Designing a nanobody against ClpS

A methionine sits where a short loop runs into a helix on ClpS, the adapter protein of the ATP-dependent Clp protease. Together with that loop and a second helix, it forms the site considered here. All structures and binding effects below are predicted by computation, and none has been measured.

Target sequence: MHAPSEIRLTFNQDRPQSNEDDGSGLAVQEAKPILQAPPMYKVVLFNDDYTPMDFVVEVLETFFSLNRELATKIMLTVHTEGRAVCGLFTRDIAETKAMQVNQYARESQHPLLCEIEKDG

Starting nanobody: QVQLQESGGGLVQAGGSLRLSCAASGTIASANYTGWYRQAPGKEREFVATINRNGETFYADSVKGRFTISRDNAKNTVYLQMNSLKPEDTAVYYCAVHRKTGRYQTYWGQGTQVTVSS

The predicted pose of the binder on its target:
């Protein structure tokens, strides 16, 4: 049994639009290999037996700015697949999101676990 | 332990309608979420529709406006009315019940085939 993997939608997946910071002259369209998009990180929620489903929906709405419908779909993926991607961010943002979720869960006395994983 | 039995699948022409039923062996009135998923050949299972304990309904974008989920707590049955069916709706449809009876558990039905011919 599998939940759809496409439920890992994010709206913070911006790519850098400039290749000029580390490049040599650009007039001849020779790309410098040292210009790369920053590495992106998935923010992932993990299933547990105790965290209320509606709390997970609230977390997704609050910390990932998801509407109720998408938050509910991702929460269900956590329960059916054991884990779900909540968003894709640069490392610093992903770390901050995971920390905020874990802190909020612990303050609310829930064992909900949120971690980051390098994308790719 | 909850056992689920889907029915109502079959072959239908595009534009037609089917109503799926999922009968549960235990109460679903207290289930946190009860709903439907589908899996087409060679694809991952995807969410279709769900109804929560409060009666609030949620739908995949691909089925909004065409499918309606409902629940009859007295019969321990959840329904999926599928209208304006498209060939893309062809899949095995699975009923799922998500509930807490100490810990959270998901119970799955065996699936019912829906085939929409063009």
């Amino acid at each position: 049994m599998h939940a759809p993997s496409e439920i890992r939608l994010t709206f913070n997946q911006d790519r850098p639009q400039s290749n000029e910071d580390d490049g040599s002259g650009l007039a001849v369209q020779e790309a410098k290999p040292i210009l790369q998009a920053p590495p992106m990180y998935k923010v992932v929620l993990f299933n547990d037996d105790y965290t209320p489903m509606d709390f997970v929906v609230e977390v997704l709405e609050t910390f990932f700015s998801l509407n109720r419908e998408l938050a509910t779909k991702i929460m269900l993926t956590v329960h059916t697949e054991g884990r779900a991607v909540c968003g894709l961010f640069t490392r610093d943002i992903a770390e901050t999101k995971a920390m905020q979720v874990n802190q909020y869960a612990r303050e609310s006395q829930h064992p909900l676990l949120c971690e980051i994983e390098k994308d790719g | 332990q909850v056992q689920l039995q889907e029915s109502g699948g079959g072959l239908v022409q595009a534009g037609g309608s089917l109503r799926l039923s999922c009968a549960a062996s235990g109460t679903i009135a207290s289930a946190n979420y009860t709903g439907w998923y589908r899996q087409a050949p060679g694809k991952e299972r995807e969410f279709v529709a769900t109804i929560n304990r409060n009666g609030e309904t949620f739908y995949a974008d691909s089925v909004k406006g065409r499918f309606t989920i409902s629940r009859d707590n007295a019969k321990n049955t959840v329904y999926l009315q599928m209208n304006s069916l498209k060939p893309e709706d062809t899949a095995v449809y699975y009923c799922a019940v998500h509930r807490k009876t100490g810990r959270y558990q998901t119970y799955w039905g065996q699936g019912t085939q829906v085939t929409v011919s063009s």

Residues are numbered sequentially along each chain, without an antibody numbering scheme. Every substitution is made in the nanobody, and each variant is built on and compared with the running best.

1. G102Y puts a large aromatic ring in CDR3, where the glycine only grazes target D49 and Y50. The predicted effect is positive, and this variant becomes the running best. Y102 makes no lasting contact with ClpS, so contacts do not explain the gain. Replacing a flexible glycine may steady the loop.

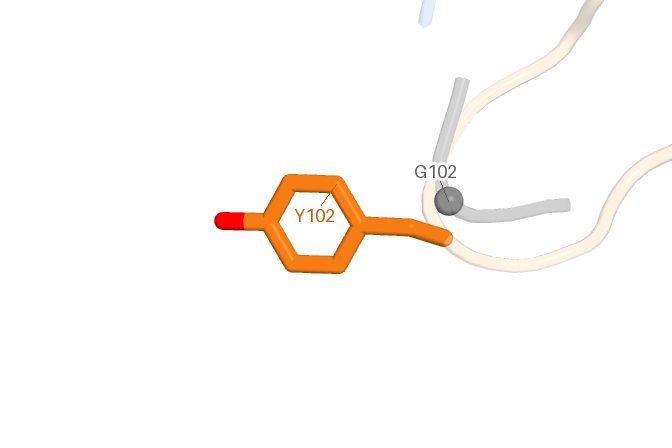
G102Y has no target residue near enough to draw; in the close-ups, old side chains are gray, new ones orange and target residues blue. These views use one predicted model apiece and draw its polar contacts as dashes; only those that persist from model to model count as bonds in the text.

2. T50I replaces a small, polar CDR2 residue that rests against target L76. The predicted effect is strongly negative. No reliable binding arrangement emerges. Although isoleucine seems a natural partner for leucine, there may be too little room for it, or the threonine hydroxyl may matter.

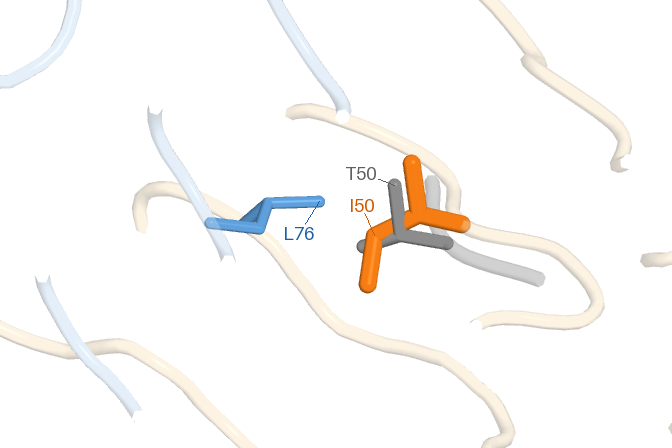
T50I is shown with target L76.

3. R103G removes the CDR3 side chain that lies against target D49 and forms a salt bridge with it. A large negative effect is predicted, and the nanobody can no longer be placed with confidence. Glycine cannot pair with the aspartate and probably loosens the loop too.

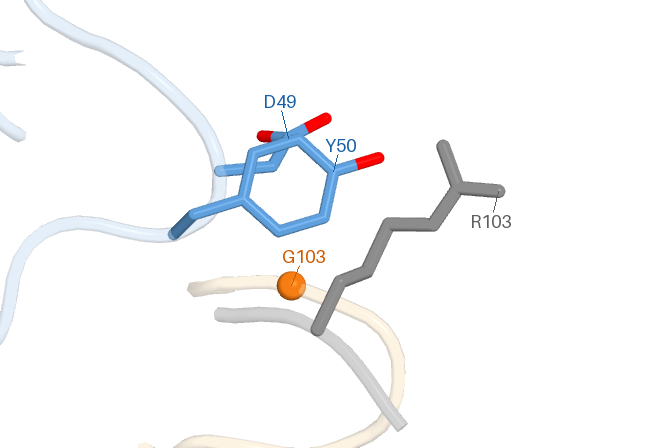
R103G appears beside target D49 and Y50.

4. H98L changes a CDR3 histidine that touches target M53, L76 and H79. The predicted effect is neutral, so H98 stays. Leucine keeps M53 and H79 but loses L76. Elsewhere, binder Y33 loses its hydrogen bond to target D54, while binder F47 and Y104 stop packing against target L76 and D49, respectively. A more hydrophobic neighbour for M53 may offset these losses.

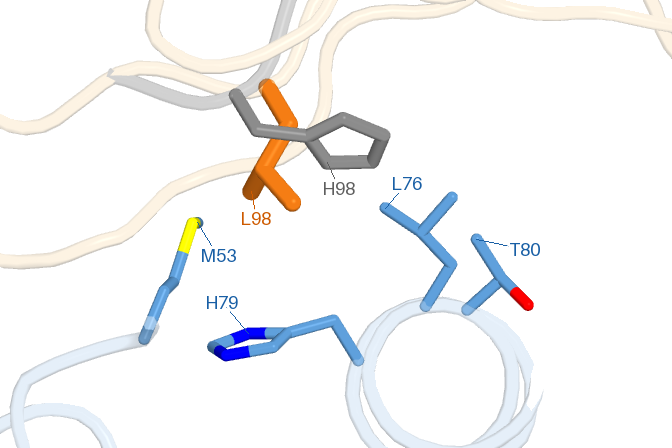
H98L is drawn with target M53, L76, H79 and T80.

5. E56Y swaps out a CDR2 glutamate that contacts target R68 and forms a salt bridge with it. The prediction is strongly negative, with no dependable model of the complex. Tyrosine adds bulk and removes the negative charge, and either could disturb this part of the interface.

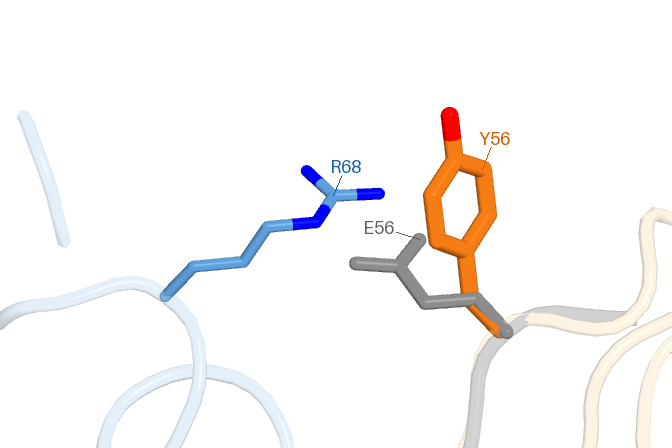
E56Y, laid onto the earlier design's pose, is shown with target R68.

6. Y33F removes the hydroxyl from a CDR1 tyrosine that nestles among target M53, T72, M75 and L76 and hydrogen-bonds to D54. Here the predicted effect is large and negative. The binding position becomes uncertain. Since only the hydroxyl differs, its bond to D54 may help position the ring in this design.

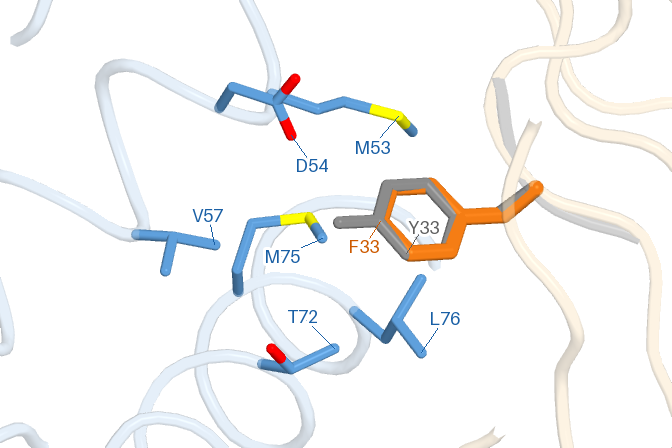
Y33F, laid onto the earlier design's pose, appears among target M53, D54, T72, M75 and L76.

7. E56D shortens the glutamate paired with target R68 while keeping its charge. The predicted effect is sharply negative, and no trustworthy arrangement is found. Charge alone is evidently insufficient. Taken with E56Y, this suggests that the acidic group also needs glutamate's reach.

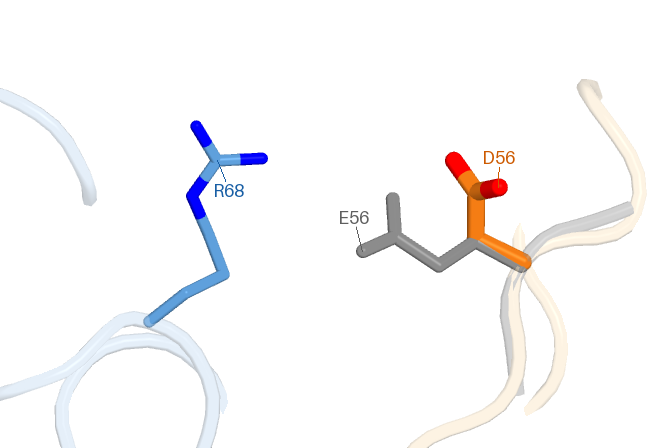
E56D is drawn next to target R68.

8. F58H alters a CDR2 phenylalanine that lies across target R68, E69 and T72. The effect is predicted to be negative, and the modelled placement is unreliable. Histidine is still a flat ring, but being smaller and more polar, it probably covers the nonpolar parts of these side chains less well.

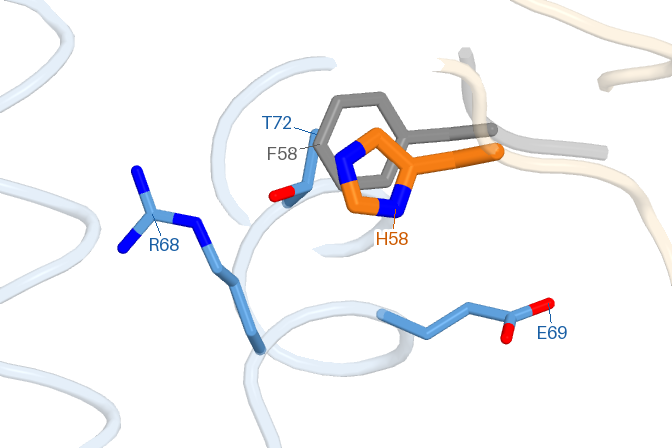
F58H is shown with target R68, E69 and T72.

9. R103Y puts an aromatic residue in place of the arginine that bridges to target D49. A strongly negative effect is predicted, without a convincing bound structure. Because a large side chain fares as poorly as glycine, the missing positive charge is a likelier cause than missing bulk.

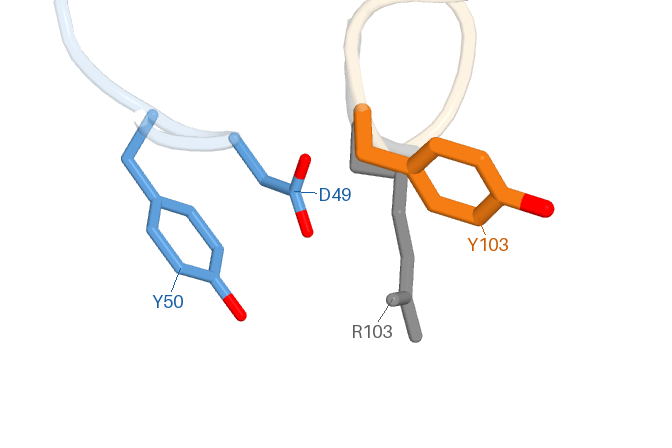
R103Y appears with target D49 and Y50.

10. T50L replaces the threonine beside target L76 with leucine. The predicted effect is heavily negative, leaving the nanobody's position unresolved. Leucine and isoleucine branch differently yet fare alike, which points to a need for small size or a hydroxyl here.

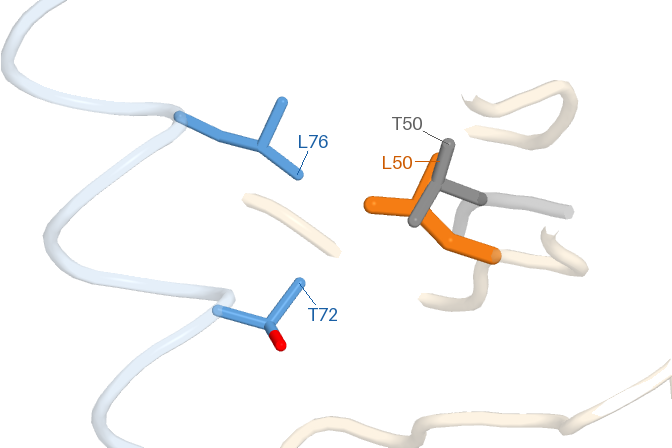
T50L is drawn with target T72 and L76.

11. R103H exchanges the arginine paired with target D49 for histidine. The predicted effect is negative, though milder than with glycine or tyrosine. H103 still touches D49, but the salt bridge is gone. Histidine is shorter and mostly uncharged at neutral pH, so it seems only a partial substitute.

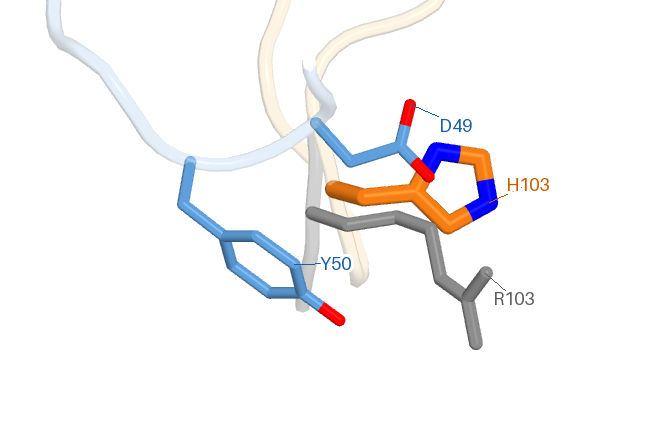
R103H is shown beside target D49 and Y50.

12. F58E introduces an acid where the phenylalanine covers target R68, E69 and T72. The prediction is markedly negative and yields no credible complex. Glutamate gives up hydrophobic surface and may be repelled by target E69, despite the nearby R68.

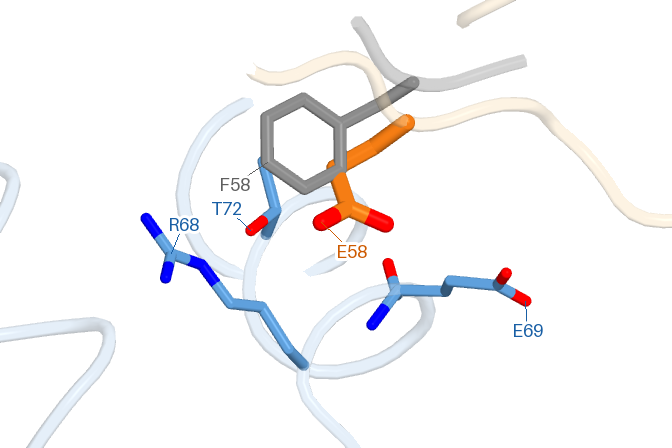
F58E appears with target R68, E69 and T72.

13. F58D places a shorter acid against the same target residues, R68, E69 and T72. The predicted effect is large and negative, again with an uncertain placement. Both acids do worse than histidine, suggesting that this spot dislikes polarity and negative charge especially.

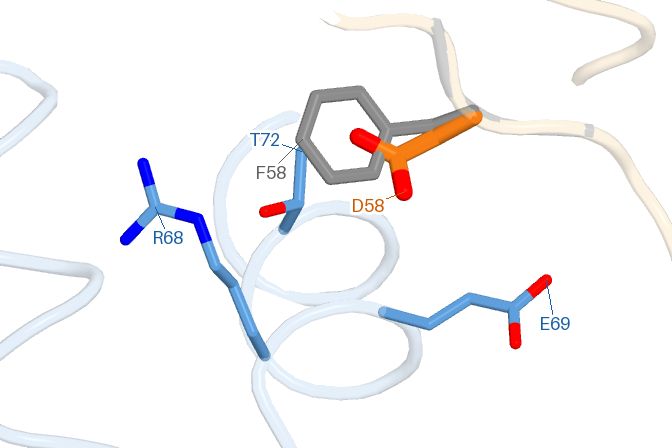
F58D, laid onto the earlier design's pose, is drawn with target R68, E69 and T72.

14. H98I puts isoleucine in place of the histidine touching target M53, L76 and H79. The predicted effect is strongly positive, and H98I joins G102Y in the running best. Of those partners, I98 keeps only M53. Binder R103 gains contact with target Y50 as binder Y104 loses it, binder F47 leaves target L76, and binder Y33 loses its hydrogen bond to target D54. Contacts alone do not explain so large a gain. Since leucine was neutral, isoleucine's branching near the backbone may improve the fit or brace CDR3.

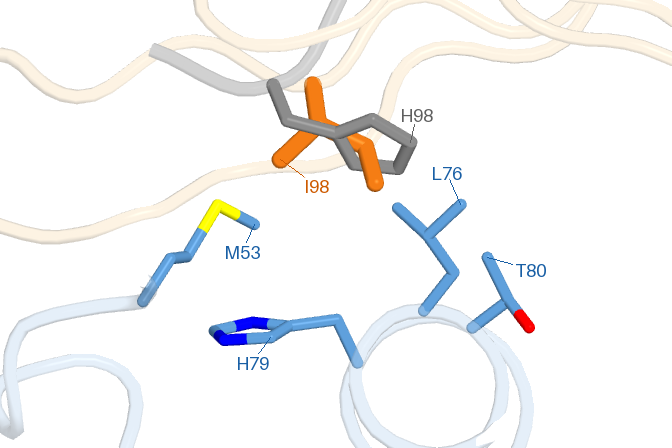
H98I is shown with target M53, L76, H79 and T80.

15. Y104I changes a CDR3 tyrosine that contacts target D49, P52, M53 and H79. Its backbone hydrogen-bonds to that of D49, and its side chain to the backbone of M53. The predicted effect is negative. Isoleucine preserves the D49 backbone bond and touches D49, M53 and H79, but loses P52 and the bond to M53. Tyrosine's ring and hydroxyl probably both contribute.

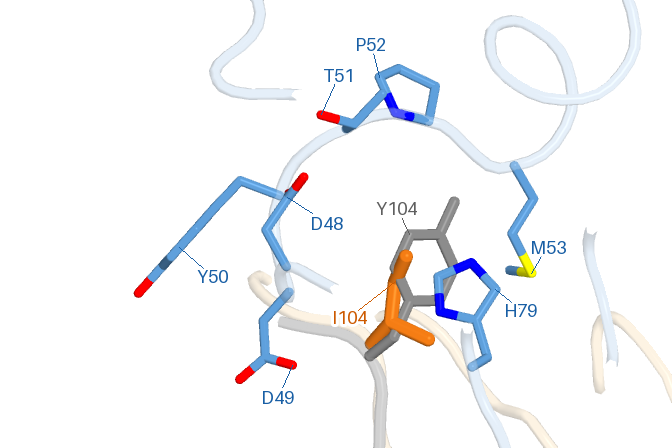
Y104I is drawn with target D49, Y50, T51, P52, M53 and H79.

16. Y33F is now made alongside I98, where the tyrosine touches target M53, T72, M75 and L76 without bonding to D54. The predicted effect is neutral, and Y33 is retained. Phenylalanine keeps the same partners. Binder I98 and T106 gain a contact and a hydrogen bond, respectively, with target H79, while binder T50 loses target L76. Unlike in variant 6, the hydroxyl has no target partner to lose, which likely explains the tolerance.

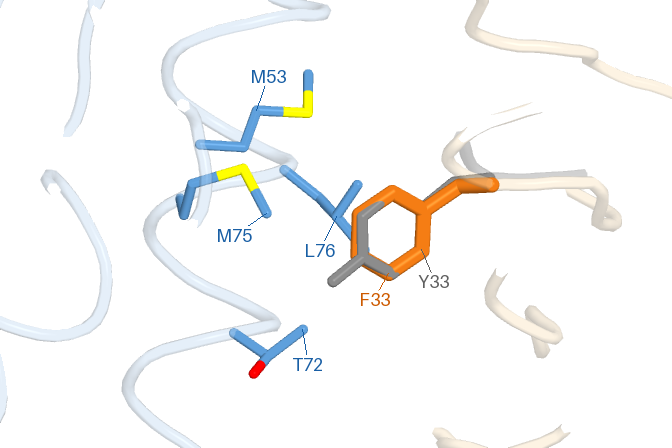
Y33F appears among target M53, T72, M75 and L76.

17. F58I replaces the phenylalanine, which now contacts target E69 and T72, with an aliphatic side chain. A positive effect is predicted, making this the running best. I58 keeps both partners and adds target K73, although binder E56 loses its salt bridge to target R68. Unlike histidine and the acids, isoleucine keeps the position nonpolar, and its shape may suit the helix better than a ring does.

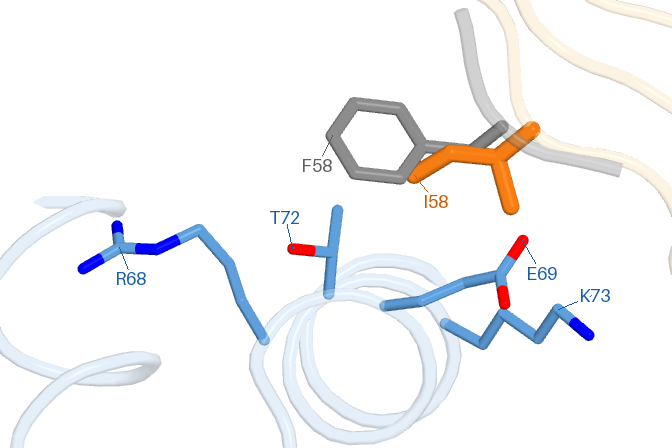
F58I is shown with target R68, E69, T72 and K73.

The best design overall carries G102Y, H98I and F58I. It is predicted to bind far better than the starting nanobody, and its interface is modelled with confidence.

Final nanobody: QVQLQESGGGLVQAGGSLRLSCAASGTIASANYTGWYRQAPGKEREFVATINRNGETIYADSVKGRFTISRDNAKNTVYLQMNSLKPEDTAVYYCAVIRKTYRYQTYWGQGTQVTVSS

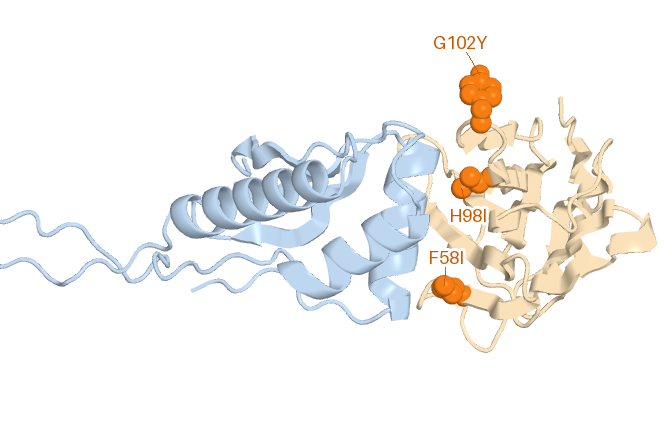
The whole final complex shows ClpS in pale blue and the nanobody in pale orange, with side chains that differ from the start as orange spheres.

Around target M53, T72, M75 and L76, the predictions favor nonpolar side chains of particular shapes. These are an aromatic ring at binder position 33, whose hydroxyl seems to matter only when it reaches target D54, and isoleucine over leucine or histidine at 98. Beside target L76, they favor keeping threonine at 50 and avoiding larger aliphatic residues. Against target E69, T72 and K73, binder position 58 does best with isoleucine and poorly with polar or acidic residues.

At the target's loop, the predictions favor binder R103 to pair with D49 and binder Y104 to cover P52 and bond to the backbone of M53. Tyrosine is preferred to glycine at binder position 102, apparently indirectly. Glutamate beats tyrosine and aspartate at 56, although its salt bridge is absent from the final model.

The nanobody framework completes the modelled interface. Its R45, D61 and K64 form salt bridges with target E81, K73 and E69, respectively, while its F47 contacts target K73 and its Y37 and W108 meet target T80. These positions were not varied, so their importance is inferred from contacts alone. Overall, the predictions favor well-fitted hydrophobic residues against the helices, with complementary charges around them.